The target is the Elongation factor G-binding protein C-terminal treble-clef zinc-finger domain-containing protein, from bacteria.

Target sequence: MFRIESEKELLRAFRSRDRKHVELPKGTQLPLFVRNYLSWVDPYGVRVFLVFVAPGGKQATGIAFRRDQQGDPALAPKMCDWCRTSTDAEIGLLTTDVDSKRRVGVNLCLDLRCGERLEAQADRSGRSLQDDTAQLIERMARFASEALGYAPGSDA

Starting nanobody, numbered sequentially along the chain: QVQLVESGGGLVQPGGSLRLSCAASGIDFSLYAAGWYRQAPGKQRELVARSYSGGATYYADSVKGRFTISRDNDKSTVYLQMNSLKPEDTAVYYCNIVPLITGSDGSKESWGQGTQVTVSS

Folding the sequences together gives this model.
Amino acid sequence: MFRIESEKELLRAFRSRDRKHVELPKGTQLPLFVRNYLSWVDPYGVRVFLVFVAPGGKQATGIAFRRDQQGDPALAPKMCDWCRTSTDAEIGLLTTDVDSKRRVGVNLCLDLRCGERLEAQADRSGRSLQDDTAQLIERMARFASEALGYAPGSDA
Amino acid sequence: QVQLVESGGGLVQPGGSLRLSCAASGIDFSLYAAGWYRQAPGKQRELVARSYSGGATYYADSVKGRFTISRDNDKSTVYLQMNSLKPEDTAVYYCNIVPLITGSDGSKESWGQGTQVTVSS
């Protein structure tokens, strides 16, 4: 659990290259109290943003993704690489720039509402929601570290 | 506490039109995306159209040019104007609202009860 007191604090979680794209929906009231991770889709549906604290870390890590809703549905990915859901979710490619020359992508829930889907799955199957949520956050942190250069297990 | 009231479904001939409405209460509608899904018998539920609070819209390829989504934030209502209806559009249509932000205040996706649309000659 962590909290976000201001938009300035929110922007500090993101890399400087991403900050110009970060926009909370109009009418969002601060502070925000974050239980596991925060996500939102921008008001235009083009981007989805993620803010979390890596395991063992103290500072928030922010990732800005572009959403790819295009493509042949028959070729669309069937499962989210992070929460492993394949039901009732739009799964697609989320991309982010590593630097000015490279982009990386991962097949995820296009709205990043993975936490709600894990809750529904735990209710049906008796899976540990706590364990599944921890794995979700670890996969987020692993992506941030390996793809975007954040230090593993350290503050962002 | 969130309530969604759908209306506007019914029986129509091919080529006809219907307008679906969904009024939301118990939320700040400007903080939600609102849209319509449909589910025909034996098929998976599919997103038909979505309206984002900033004015952007999304449409499934199968309805582009025929369906128009709109929203009225003052009335907390989303509309789906359905023109040039085909038998393939026959389904239960569900209003859906989704918080733009997840992970903070416990706000969750909500669904209407569904309204039947039947396109039959």
């Amino acid at each position: 659990m962590f909290r976000i007191e201001s938009e300035k604090e929110l922007l500090r979680a993101f890399r400087s290259r991403d900050r110009k794209h970060v926009e909370l929906p109009k009418g969002t009231q601060l502070p925000l109290f974050v239980r596991n991770y925060l996500s939102w889709v921008d008001p235009y549906g083009v981007r989805v943003f993620l803010v979390f604290v890596a395991p063992g870390g103290k500072q928030a890590t922010g990732i800005a993704f572009r959403r790819d809703q295009q493509g042949d549905p028959a070729l669309a990915p069937k499962m989210c690489d992070w929460c492993r859901t394949s039901t009732d979710a739009e799964i697609g490619l989320l991309t982010t720039d590593v630097d000015s020359k490279r982009r990386v992508g991962v097949n995820l829930c296009l709205d990043l509402r993975c936490g709600e889907r894990l809750e529904a799955q735990a209710d049906r199957s008796g899976r540990s929601l706590q364990d599944d949520t921890a794995q979700l956050i670890e996969r987020m942190a692993r992506f941030a570290s390996e793809a975007l250069g954040y230090a593993p297990g350290s503050d962002a | 506490q969130v309530q969604l009231v759908e209306s506007g479904g019914g029986l129509v001939q091919p080529g006809g039109s219907l307008r679906l409405s969904c009024a939301a209460s118990g939320i700040d509608f400007s903080l939600y995306a609102a849209g319509w899904y449909r589910q025909a018998p034996g098929k998976q539920r599919e997103l038909v159209a979505r309206s984002y609070s900033g004015g952007a819209t999304y449409y499934a390829d199968s309805v582009k040019g025929r369906f128009t989504i709109s929203r009225d934030n003052d009335k907390s209502t989303v509309y789906l104007q359905m023109n040039s209806l085909k038998p393939e559009d026959t389904a239960v249509y569900y209003c859906n609202i989704v918080p733009l932000i997840t992970g903070s205040d416990g706000s969750k996706e909500s669904w209407g009860q569904g309204t039947q649309v039947t396109v039959s000659s």

All structures and outcomes here are model predictions, and none has been tested experimentally.

The first trial changes the binder's S104, in CDR3, to isoleucine. The S104I variant is predicted to outperform the starting design. Serine hydrogen bonds to the backbone of target F33, whereas isoleucine rests against the flanking L32 and V34. Covering these hydrophobic strand residues appears to be worth more than the polar contact. Binder I101 and S107 also gain backbone hydrogen bonds with target R113. S104I is carried forward into the parent sequence, the best design so far, on which each trial builds.

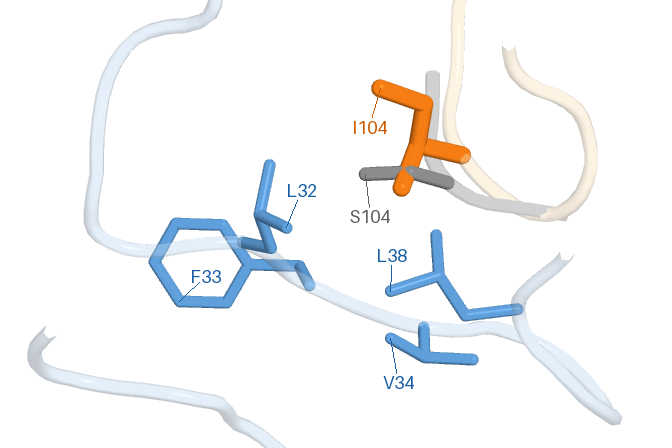
S104I beside target L32, F33, V34 and L38, with the old side chain gray, the new one orange and target residues blue. Each close-up shows one of several predicted models, with close polar atoms joined by dashes; the description keeps to bonds found in a majority of the models.

Trial 2 moves to CDR2. After A56G, the binder is expected to bind tighter. Alanine lies against target Y44, while glycine only grazes P43 and Y44, so added contact does not explain the gain. Glycine's greater backbone freedom may help CDR2 settle against this target loop. A56G is kept.

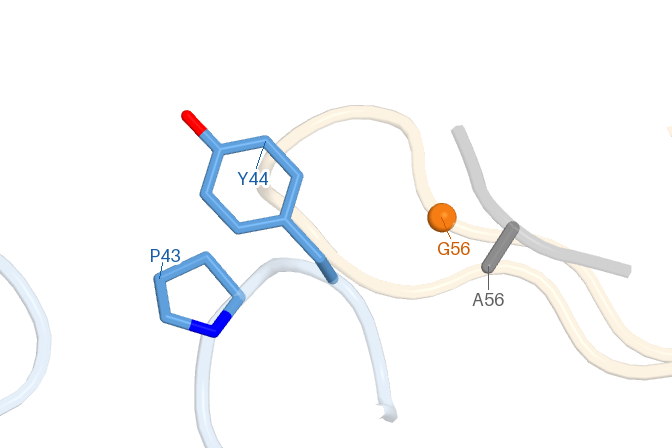
A56G with target P43 and Y44.

In trial 3, the Y52E variant is predicted to perform worse than the parent sequence. The CDR2 tyrosine lies across target V41, P43, Y44 and G45 and hydrogen bonds to R67. Glutamate retains only the Y44 and G45 contacts and, despite its opposite charge, forms no salt bridge with R67. The site seems to prefer a broad ring with a polar tip, and Y52 stays.

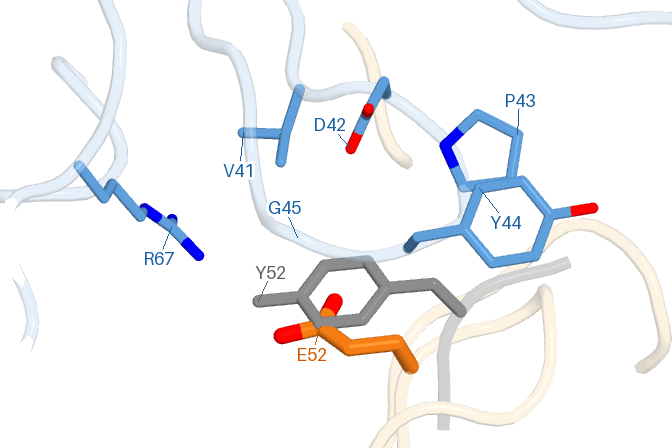
Y52E with target V41 to G45 and R67.

Trial 4 combines L31R, G54D, G56N and K108R, which our computational screen predicts to weaken binding greatly. The variant cannot be placed reliably on the target. In the parent sequence, L31 of CDR1 touches target P25 and G27, G54 shares a backbone hydrogen bond with target P43, G56 skims the same loop, and K108 pairs with target E119. Replacing both glycines could strain CDR2, but no single change can be blamed, and none is kept.

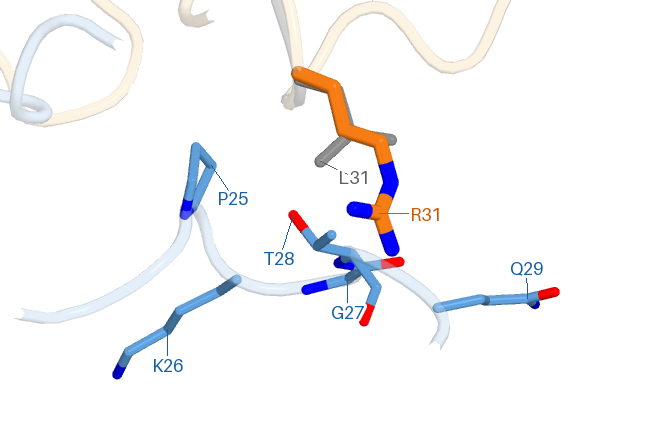
L31R near target P25 to Q29, with the variant laid onto the earlier design's pose.

Should trial 5's T102I, G103S, I104S and S107E be made, recognition of the target is expected to deteriorate sharply. Binder position 102 loses its hydrogen bonds to target S39 and E116, and position 107 its bond to R113. The backbone partner of position 103 shifts from target R35 to V34, while position 104 returns to F33, giving up the hydrophobic contacts gained in trial 1. CDR3 appears to lose its alignment along the target, and the set is dropped.

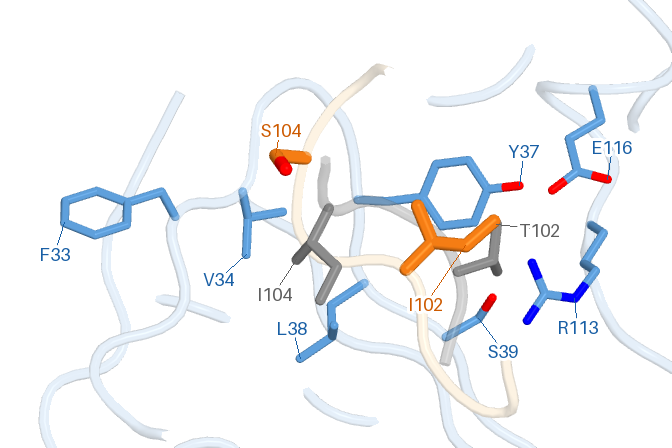
T102I and I104S with target F33, V34, Y37, S39, R113 and E116.

Where Y52R is made, in trial 6, predicted affinity falls steeply. Arginine loses the ring's contacts and brings a positive charge close to target R67, and binder G54 loses its backbone bond to target P43. Both charges thus fare poorly at position 52, with repulsion probably making the positive one costlier. Tyrosine is retained.

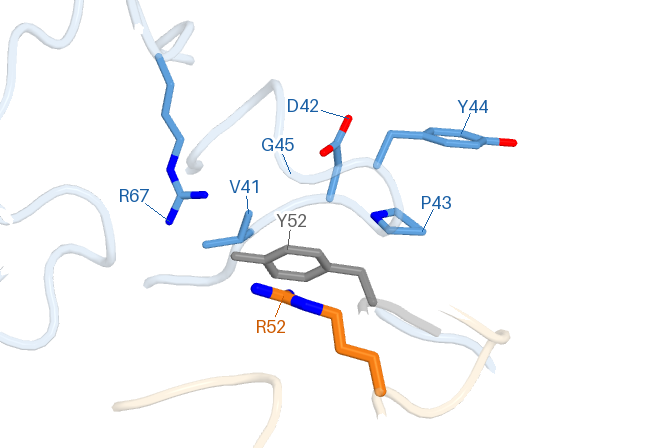
Y52R with target V41 to G45 and R67.

Trial 7 joins Y52K, G56A, I101L and T102I, and the variant's predicted binding falls short of the parent sequence's. Neither K52 nor A56 holds a lasting contact with the target. Binder L101 keeps isoleucine's partners, target P25, T28, L38 and W40, and adds L32. Binder I102 keeps the backbone bond to target S39 but loses the hydrogen bond to E116. The disengagement of CDR2 is a plausible cause, though the effects cannot be separated. The set is discarded.

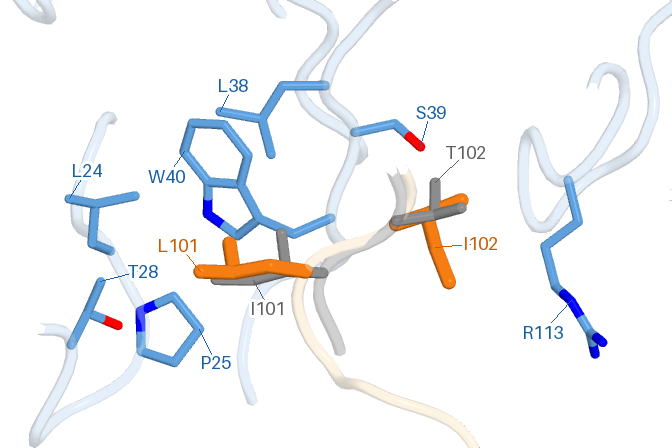
I101L and T102I with target P25, T28, L38, S39, W40 and R113.

Trial 8 isolates one of those changes. After T102I, the binder is expected to bind more loosely. The backbone bond to target S39 and the contact with R113 survive, but without threonine's hydroxyl the bond to E116 disappears. Binder P99 and S107 also lose their backbone bonds with target R113, although binder E109 gains a salt bridge to it. This polar patch seems to need a side chain that can hydrogen bond, so T102 stays.

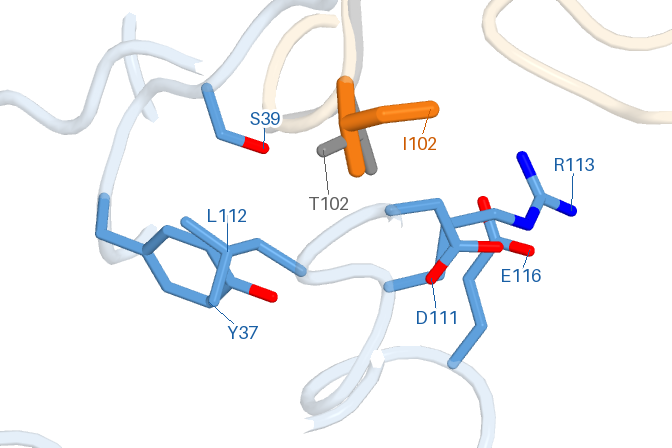
T102I with target Y37, S39, R113 and E116.

In trial 9, the S53A variant is predicted to perform worse than the parent sequence. Serine and alanine both merely brush target P43, so the local contacts do not explain the result. Elsewhere, binder L31 loses touch with target P25, and binder Y58 with target Q69, perhaps reflecting a small shift in pose. Serine is retained.

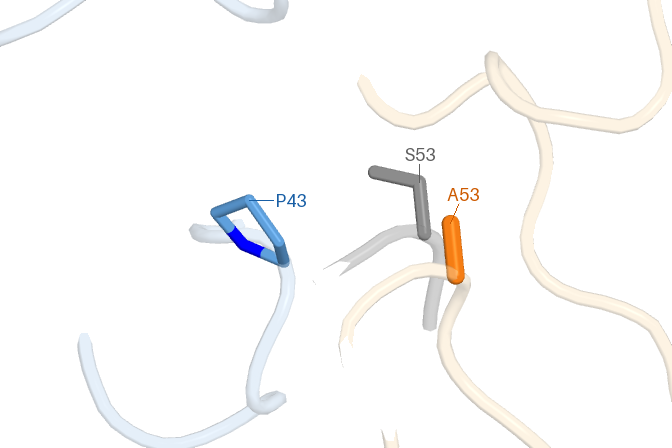
S53A with target P43.

Trial 10 brings together D28I, S30D, Y58N and S107L, which the screen predicts to strengthen binding. In CDR1, I28 comes into light contact with target K26 and G27, D30 sits more closely against K26 than serine does, and L31 gains target T28. Binder N58 gives up the contact with target Q69, and L107 the backbone bond to R113. A closer CDR1 fit, with an acid beside the target's lysine, may outweigh these losses, but no change can be credited alone. All four enter the parent sequence.

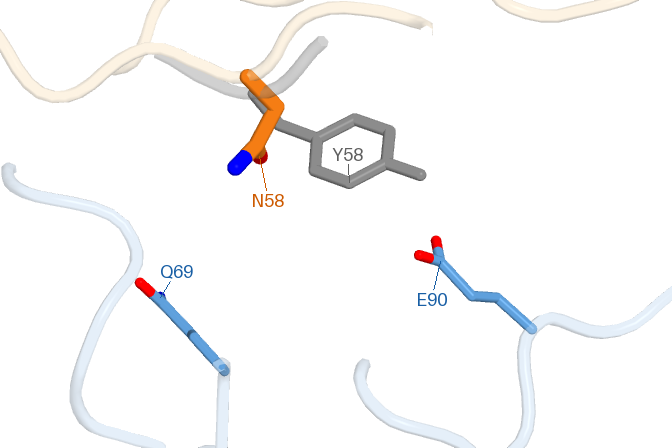
Y58N with target Q69 and E90.

Should trial 11's Y52H, S53L, L100Q and I104L be made, recognition is expected to deteriorate severely. No dependable binding pose emerges. The set alters the tyrosine that bonds to target R67, the leucine against target P25 and the isoleucine against target L32 and V34. Disturbing CDR2 and CDR3 together may leave too little to anchor the binder, and the changes are dropped.

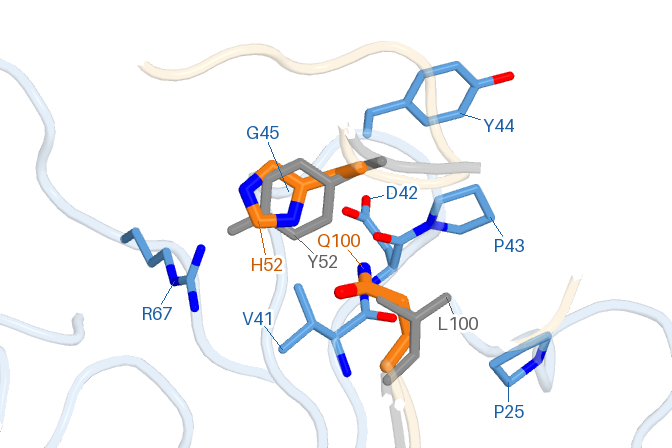
Y52H and L100Q near target P25, V41 to G45 and R67, with the variant laid onto the earlier design's pose.

Where G56L, L100N, G103Q and D105E are made, in trial 12, modelled affinity drops markedly. Binder L56 meets target Y44, and Q103 adds hydrogen bonds to target N36 and E116. However, N100 loses the backbone bond to target V41, E105 trades the salt bridge with target R35 for other contacts around F33, and binder R50 parts from target E90. The new contacts apparently cannot replace the established pairings, and the parent sequence stands.

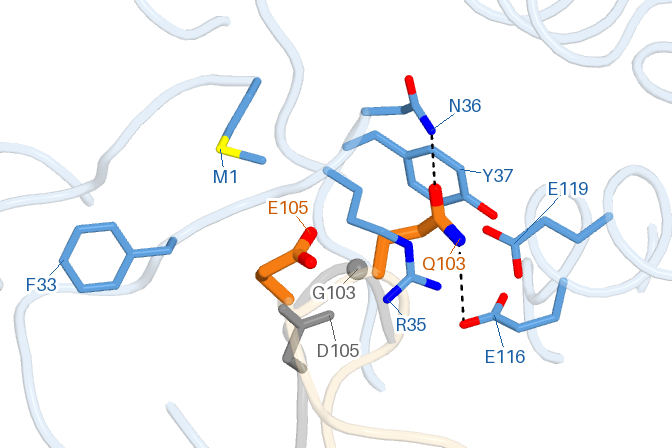
G103Q and D105E with target M1, F33, R35, N36, Y37 and E116.

Trial 13 combines R50Q, Y52F, G56H and L100P, and the variant is predicted to underperform the parent sequence by a wide margin. Binder Q50 loses the salt bridge to target E90. F52 still covers target Y44 and G45 but has no hydroxyl for R67, while H56 lies against Y44. P100 still touches target P25 but loses the backbone bond to V41, and proline has no amide hydrogen to donate. These polar losses probably add up. Nothing is kept.

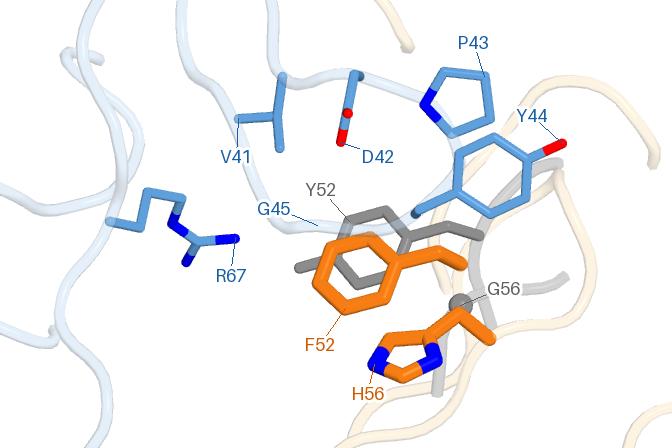
Y52F and G56H with target V41 to G45 and R67.

After T102N, in trial 14, the binder is expected to bind about as before. Asparagine preserves the backbone bond to target S39 and the contact with R113, and replaces the E116 hydrogen bond with bonds to Y37 and S39. Taken with T102I, this suggests that position 102 needs hydrogen bonding but can change partners. With no clear gain, threonine stays.

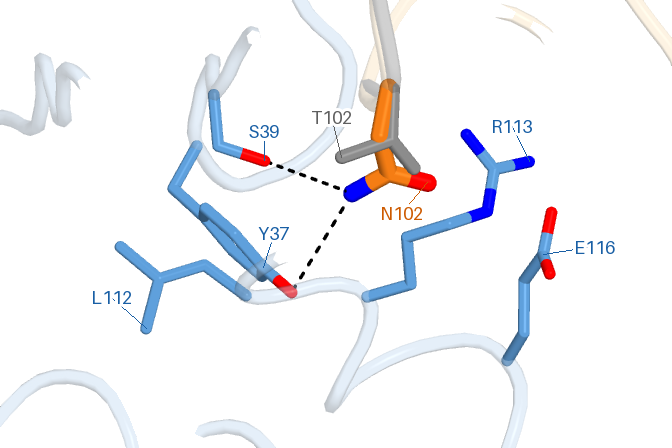
T102N with target Y37, S39, R113 and E116.

In trial 15, the variant carrying L31P, Y52E, P99Y and G103N is predicted to perform far worse than the parent sequence. Its position on the target is too uncertain for contacts to be assigned. In the parent sequence, L31 covers target P25, G27 and T28, while P99 and G103 make backbone bonds with target R113 and R35. Y52E is unfavorable alone, and adding or removing prolines may further reshape the loops. The set is discarded.

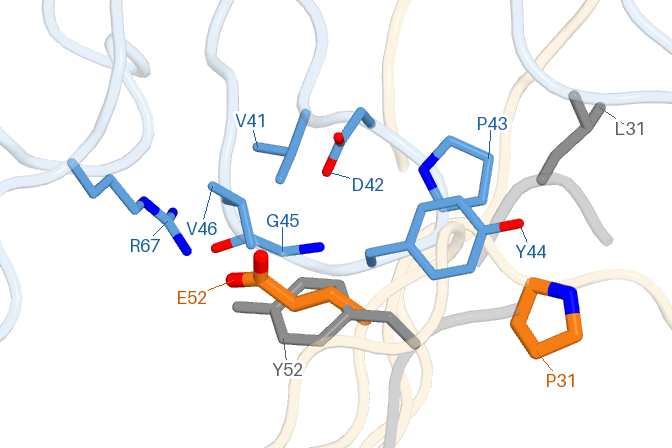
Y52E and L31P with target V41 to V46 and R67 drawn, the variant laid onto the earlier design's pose.

The best design overall comes from trial 10 and carries D28I, S30D, A56G, Y58N, S104I and S107L. It is predicted to bind far better than the starting design, with a confidently modelled interface.

Final sequence: QVQLVESGGGLVQPGGSLRLSCAASGIIFDLYAAGWYRQAPGKQRELVARSYSGGGTNYADSVKGRFTISRDNDKSTVYLQMNSLKPEDTAVYYCNIVPLITGIDGLKESWGQGTQVTVSS

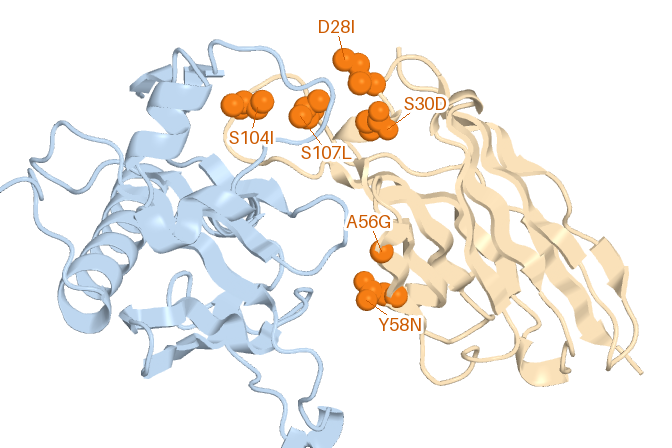
The final complex, with the target pale blue, the binder pale orange and side chains that differ from the start as orange spheres.

The predictions favor a binder whose CDR3 runs along the target, with the backbones of L100, T102 and G103 bonded to target V41, S39 and R35, and those of P99 and I101 to R113. Side chains should match the local surface: hydrophobic at 100 and 101 for target P25 and W40, threonine or asparagine at 102, and isoleucine at 104 for target L32 and V34. In CDR2, the models prefer tyrosine at 52, reaching target R67, with serine at 53 and glycine at 56. The best design also holds binder G54 against target P43, binder D30 and L31 against the target's P25 to T28 loop, and salt bridges from binder R50 and D105 to target E90 and R35, though these positions change only in combinations.

The predictions argue against a charge at position 52, especially a positive one, a purely hydrophobic side chain at 102, and changes that add contacts at the expense of the backbone pairing.